Fitting a minibinder to a bacterial response regulator domain

A protein surface that mixes oily and charged side chains poses two problems at once. A binder must fit closely enough to push water off the nonpolar parts, yet any polar group it covers needs a new partner in return for the water it loses. The target here, a bacterial response regulatory domain-containing protein, presents such a surface across its helices, strands and loops.

The target sequence is: MERPLLLVEDSDPDAEALVRVARKLPLSVPVVRVPDGESALDYLFQRGAYVGAPRPMLVLLDLNLPGIGGQEVLALLKADPVLRTLPIIIFSNSTEARDVSSAYSGGANSYLFKPGDAVGLQEAARALECFWFNAARLPGLEEPRG

The starting binder, a helical miniprotein of 73 residues, is: SREERLLRVAREVIRIAREQGDPWGFLAQLLWIYLRLRGSPEARRELVSLVEEAFPDDPEFVEKFRELTEKYN

Predicted complex (target, then binder):
Amino acid sequence: MERPLLLVEDSDPDAEALVRVARKLPLSVPVVRVPDGESALDYLFQRGAYVGAPRPMLVLLDLNLPGIGGQEVLALLKADPVLRTLPIIIFSNSTEARDVSSAYSGGANSYLFKPGDAVGLQEAARALECFWFNAARLPGLEEPRG
Amino acid sequence: SREERLLRVAREVIRIAREQGDPWGFLAQLLWIYLRLRGSPEARRELVSLVEEAFPDDPEFVEKFRELTEKYN
């Protein structure tokens, strides 16, 4: 069973751009997009329409989500004894060091500045490739087989 | 400026990495900051110097970071 990259992003143009850039990577990992925090929680906790959904290998989480915000999603995931081991990369428009520190204190595994142009999206894809390669080699990010 | 903000983020990431005692989990974010500093060669040089100064006992990490900055330049 292929485990996807879960993209939590409410902006359709931004989500479509990230999906396109991710598909240019040499990785053949499917991308599943959900548009808000409630859908992200339903997916990750396998509720409603997402019963039986494959657990993602990596979550890309926008902090600015309608309804339940990204910080609350992060907190709920990290409070769960099973889901807290999922790697979570935060997307944000903020370049403030305090926001980065807050995200890491909340349990984020990395923090990407939300790209504003096509070059920025390609750079984000390179960073995702680097994280993906190193996550597969780092303790605590590997999954149990079976 | 944008460069100053990114370098402040890099310093915070490095501080966190040193507290955890394992910089390898932060390699992707440091590379990403380097890429975002495109067009700012002085800021890029400062970032590389910050990484070299912060992890003197981890030469394999520093070498890998420099290799990636050249690969994705």

Each mutant is made from the best design so far, called the parent, and compared with it. All structures and effects described here are computed predictions, plausible but unverified by measurement. The starting binder has no reliably predicted position on the target, so its contacts cannot be assigned.

Computationally, the binder carrying L27M binds unfavorably compared with the parent. The mutation replaces a branched leucine in the binder's second helix with a longer, more flexible methionine. Neither design docks convincingly, so contacts cannot explain the difference, and leucine stays.

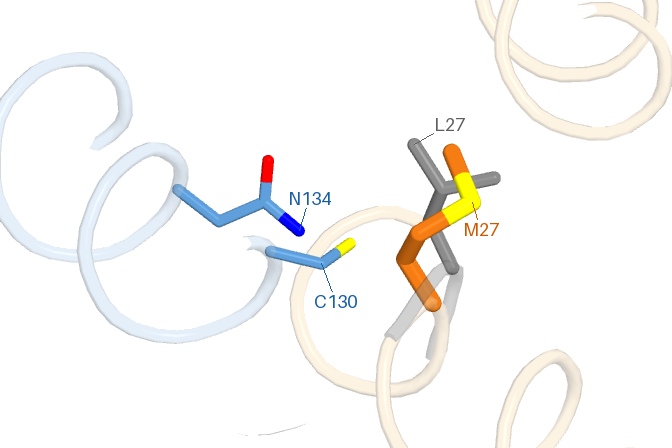
L27M is shown near target C130 and N134, with the old side chain in gray, the new one in orange and target residues in blue. Throughout, dashed lines are the polar contacts of just the one model drawn; the description keeps to bonds found in a majority of the models.

For I16S with L27I, predicted binding is weakened relative to the parent. The first mutation puts a small polar group in helix 1, and the second moves a side-chain branch closer to the backbone of helix 2. The placement remains uncertain, neither mutation can be blamed alone, and both are dropped.

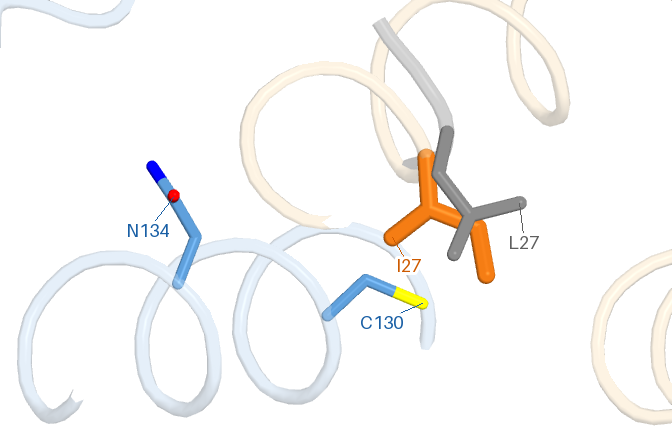
L27I is shown near target C130 and N134.

The binder with L35H is a weaker predicted hit than the parent. A polar ring replaces an aliphatic side chain in helix 2, but there is still no dependable interface from which to read a cause. The starting design remains the parent.

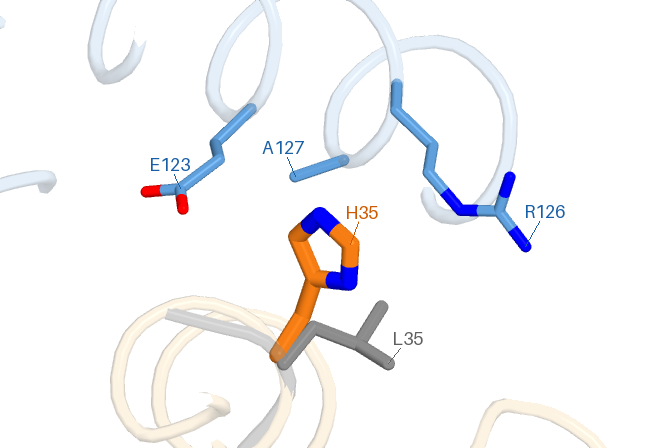
L35H is shown near target E123, R126 and A127, with the old binder laid onto the new pose.

In the model, the binder carrying Q29N binds less favorably than the parent. This helix 2 mutation keeps the amide and shortens its reach by one carbon. The binder's position stays unresolved, and the mutation is discarded.

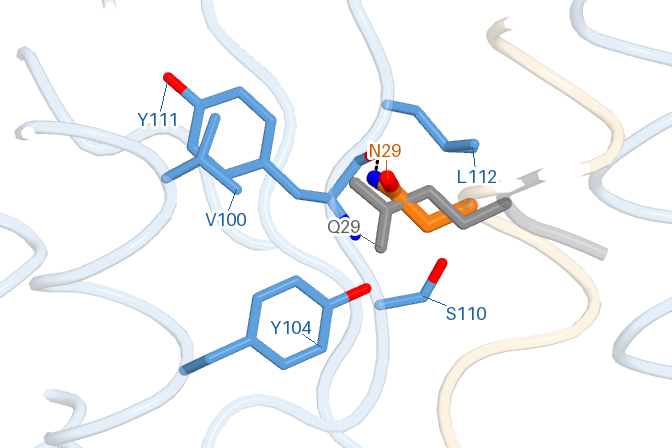
Q29N is shown with target V100, Y104, S110, Y111 and L112.

With R5S and R8F together, computed binding is weakened relative to the parent. Helix 1 gives up two positive charges for a small hydroxyl side chain and an aromatic ring. No trustworthy contacts account for the result, and both arginines are retained.

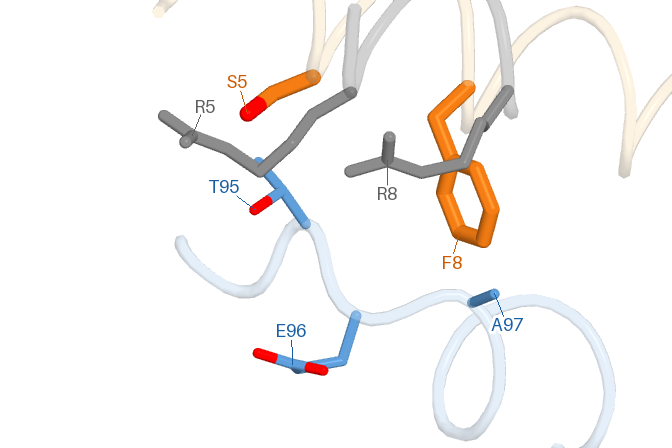
R5S and R8F are shown near target T95, E96 and A97.

The binder with Q29L is a stronger predicted hit than the parent. It now takes a well-defined position, with L29 in helix 2 resting against target Y111 and F113. Leucine is close to glutamine in size but has no amide to strip of water. Since the shorter amide of asparagine does worse, the likely lesson is that this aromatic patch prefers a nonpolar partner. Q29L is carried forward.

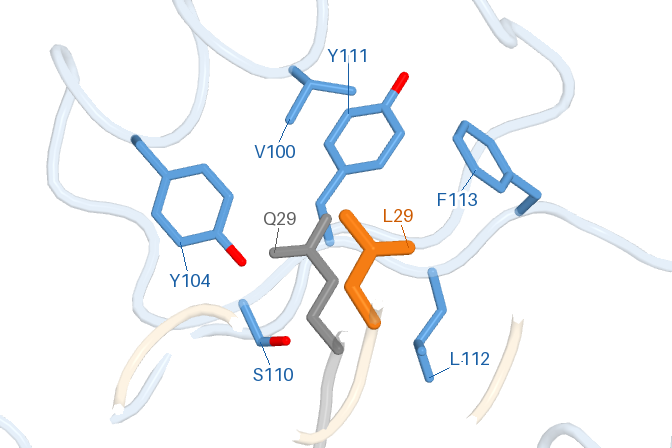
Q29L is shown among target residues including Y104, Y111, L112 and F113.

Computationally, the binder carrying R36P binds far less favorably than this new parent. Binder R36, in helix 2, forms a salt bridge with target E123, whereas the mutant has no settled placement. Proline removes the charge, and it also lacks the backbone hydrogen that a helix uses for bonding, so it may distort this part of the binding face. The mutation is rejected.

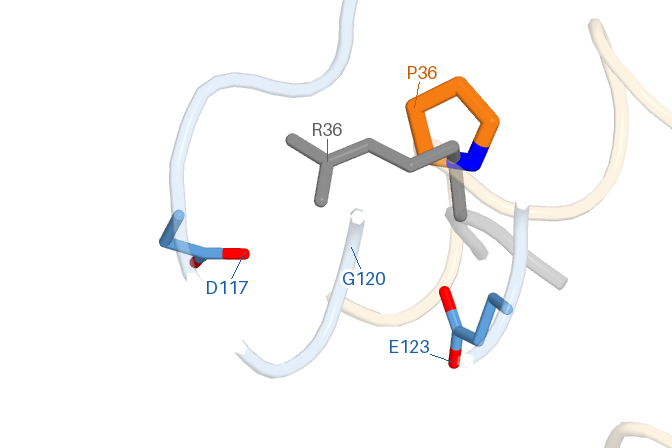
R36P is shown near target D117, G120 and E123.

For V9A, predicted binding is greatly weakened relative to the parent. Binder V9 reaches from helix 1 to target F113, and with alanine the complex is no longer predicted with confidence. Losing just two methyl groups may leave a gap in the nonpolar packing. Valine stays.

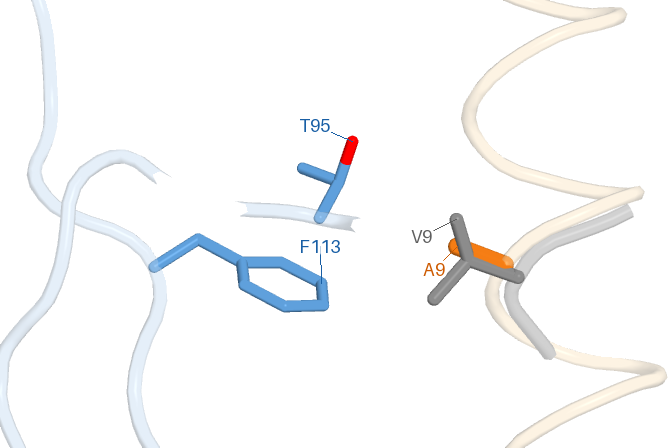
V9A is shown with target T95 and F113.

The binder with R36M is predicted to be a comparable hit to the parent. The salt bridge to target E123 disappears, but methionine lies against target F113. Meanwhile binder W32 gains a hydrogen bond to the F113 backbone, and binder R38 gains contact with target V119 and E123. These gains plausibly offset the loss, which suggests that proline's cost involves more than the missing charge. With no clear advantage to methionine, the parent keeps R36.

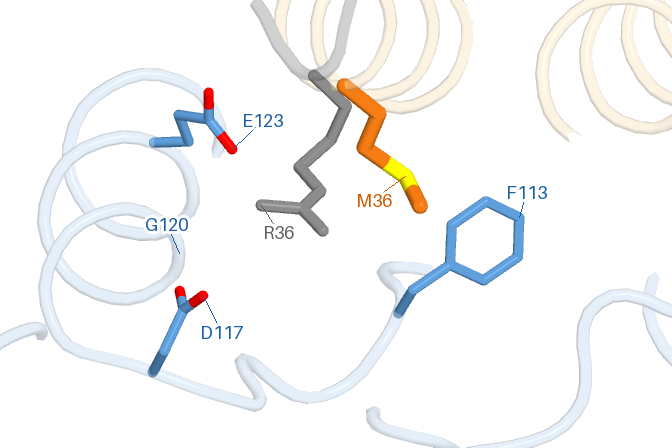
R36M is shown with target F113, D117, G120 and E123.

In the model, the binder carrying I16G and E60D binds much less favorably than the parent. Before mutation, I16 in helix 1 touches target S101, and E60 in helix 4 forms a salt bridge with target R137. Afterward, the docking is unreliable. Glycine may cost both packing and helix stability, while the shorter aspartate may fall short of the arginine. The two effects cannot be separated, and neither mutation is kept.

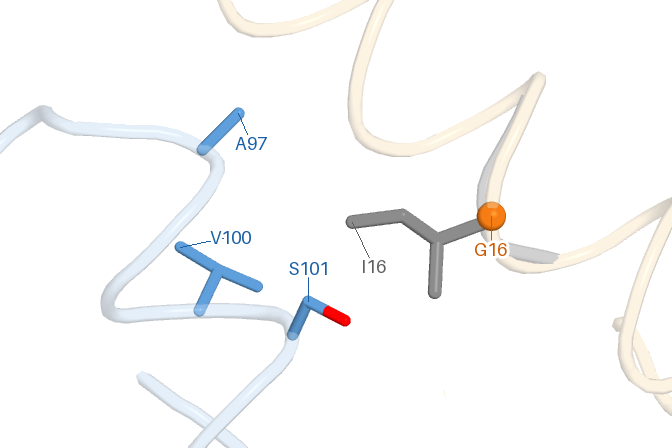
I16G is shown near target A97, V100 and S101, with the mutant laid onto the earlier design's pose.

For W24D, computed binding is weakened relative to the parent. Binder W24, in the loop before helix 2, lies against target R137. Aspartate might seem a natural partner for arginine, yet it makes no lasting target contact. Binder L27 also loses its contact with target N134, and binder E60 its salt bridge with R137. The broad ring probably helps seat this whole edge of the interface, and it is retained.

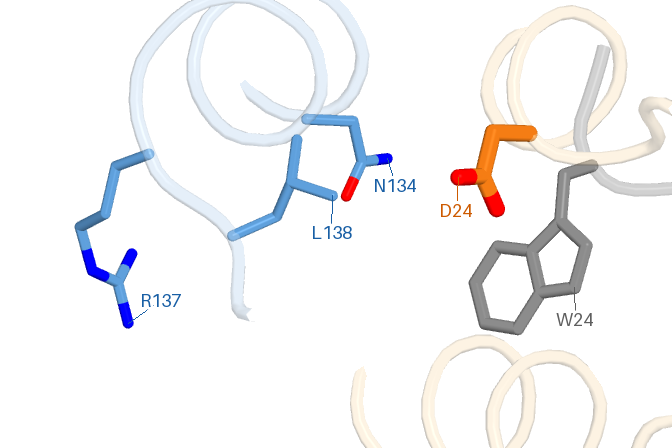
W24D is shown with target N134, R137 and L138.

The binder with L35H, now on the Q29L background, is a far weaker predicted hit than the parent. Binder L35 nestles against target E123 and R126, while the mutant cannot be placed reliably. Those charged residues have hydrocarbon stems, which leucine probably fits better than a flat polar ring does. Leucine stays.

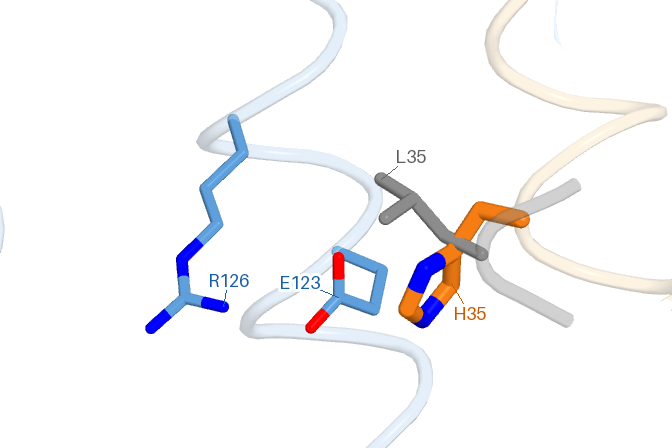
L35H is shown with target E123 and R126.

Computationally, the binder carrying W32N and S49R binds far more favorably than the parent. In helix 2, W32 contacts target L112, F113, A124 and A127. The smaller asparagine gives up A124, keeps the others and hydrogen bonds to the backbone of F113. Elsewhere, binder L6, W24 and I33 gain contacts with target T95, N134 and F113, respectively, although binder Y72 loses a hydrogen bond to target E129.

A compact amide suits the exposed backbone of a strand, and shedding bulk may let its neighbors settle closer. Binder position 49, in helix 3, has no persistent target contact as serine or arginine, but an indirect effect is possible, so the credit belongs to the pair. Both mutations are carried forward.

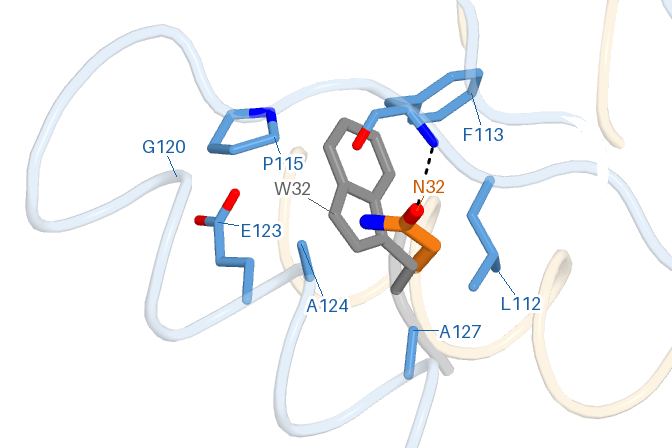
W32N is shown among target residues including L112, F113, A124 and A127.

For A28G, predicted binding is greatly weakened relative to the updated parent. The methyl group of A28, in helix 2, fits against target C130 and F131. Glycine only grazes target L112, A127 and C130, and a new salt bridge between binder R5 and target E96 does not compensate. A small cavity and a looser helix are both plausible costs. Alanine stays.

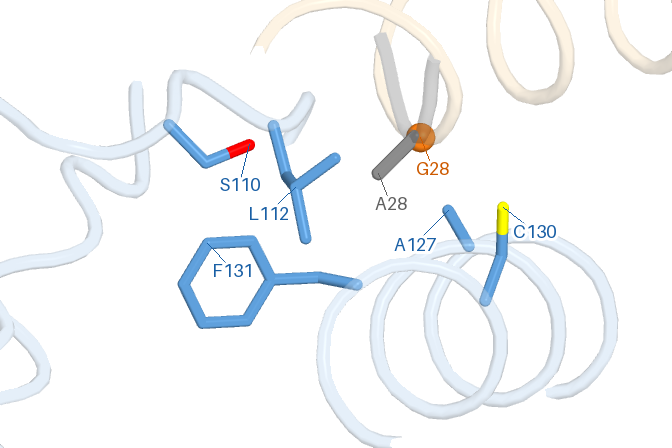
A28G is shown with target S110, L112, A127, C130 and F131.

The binder with D22S is predicted to be a comparable hit to the parent. Binder D22, in the loop after helix 1, touches target P139. Serine has no consistent target partner, and binder W24 loses its contact with target N134. These peripheral contacts seem to contribute little, but nothing is gained, and D22 remains.

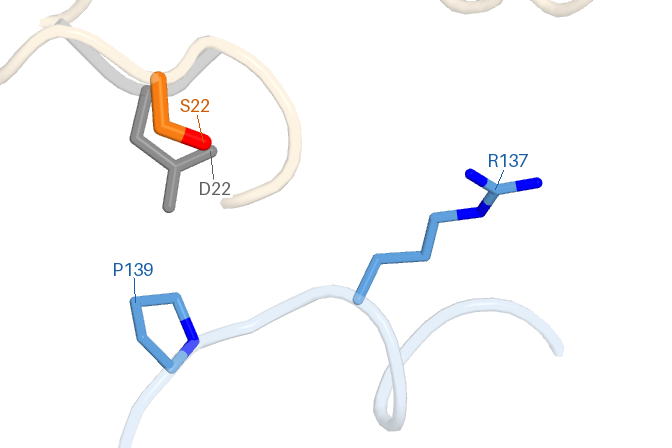
D22S is shown near target R137 and P139.

In the model, the binder carrying R5N and L35H binds unfavorably compared with the parent. In helix 1, R5 only brushes target T95 and E96, whereas asparagine hydrogen bonds to both the side chain and backbone of T95. Histidine keeps leucine's contacts with target E123 and R126, but binder L6 loses touch with T95. The earlier L35H mutants make histidine the likelier liability, though R5N is never tested alone. Both are dropped, a reminder that added hydrogen bonds do not guarantee a better design.

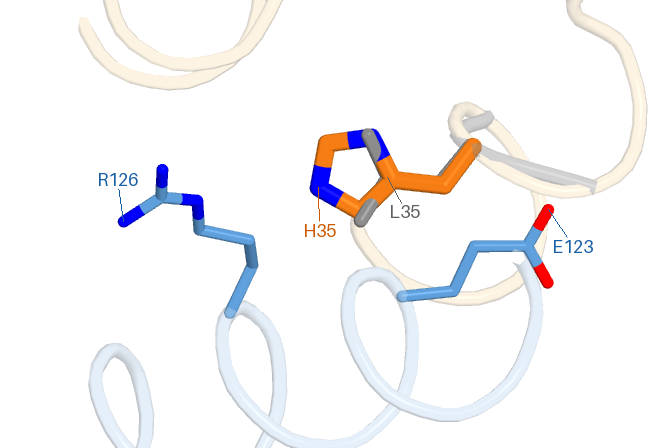
L35H is shown beside target E123 and R126.

The best design overall carries Q29L, W32N and S49R. It has a confidently modelled interface and is predicted to bind far better than the starting binder.

Its sequence is: SREERLLRVAREVIRIAREQGDPWGFLALLLNIYLRLRGSPEARRELVRLVEEAFPDDPEFVEKFRELTEKYN

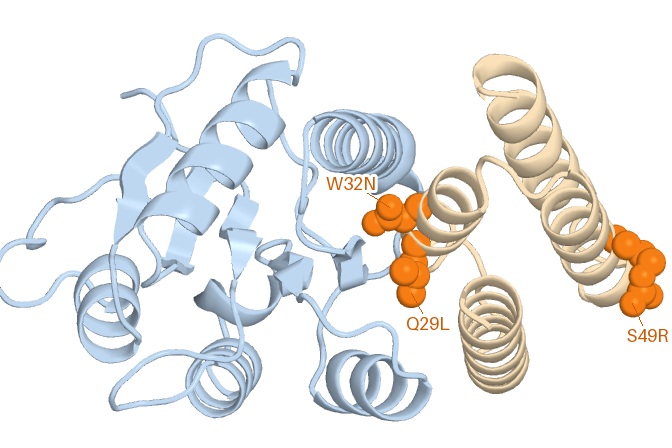
The final complex is shown with the target in pale blue, the binder in pale orange and the side chains that differ from the start as orange spheres.

Against this target, the predictions favor a largely nonpolar face on binder helix 2 with a well-placed polar group. That means leucine at 29 against target Y111 and F113, alanine at 28 against C130 and F131, and leucine at 35 along E123 and R126. The polar group is asparagine at 32, which bonds to the target's F113 backbone and is favored in combination with S49R. Around this core, the predictions support keeping binder V9, W24 and L27 for packing and, on joint evidence only, I16 beside target S101 and E60 opposite target R137.

There is some latitude at binder position 36, which accepts arginine or methionine, and at 22, which accepts aspartate or serine. The predictions argue against an amide at 29, histidine at 35, proline at 36, aspartate in place of the ring at 24, and trimming the small nonpolar side chains at 9 and 28.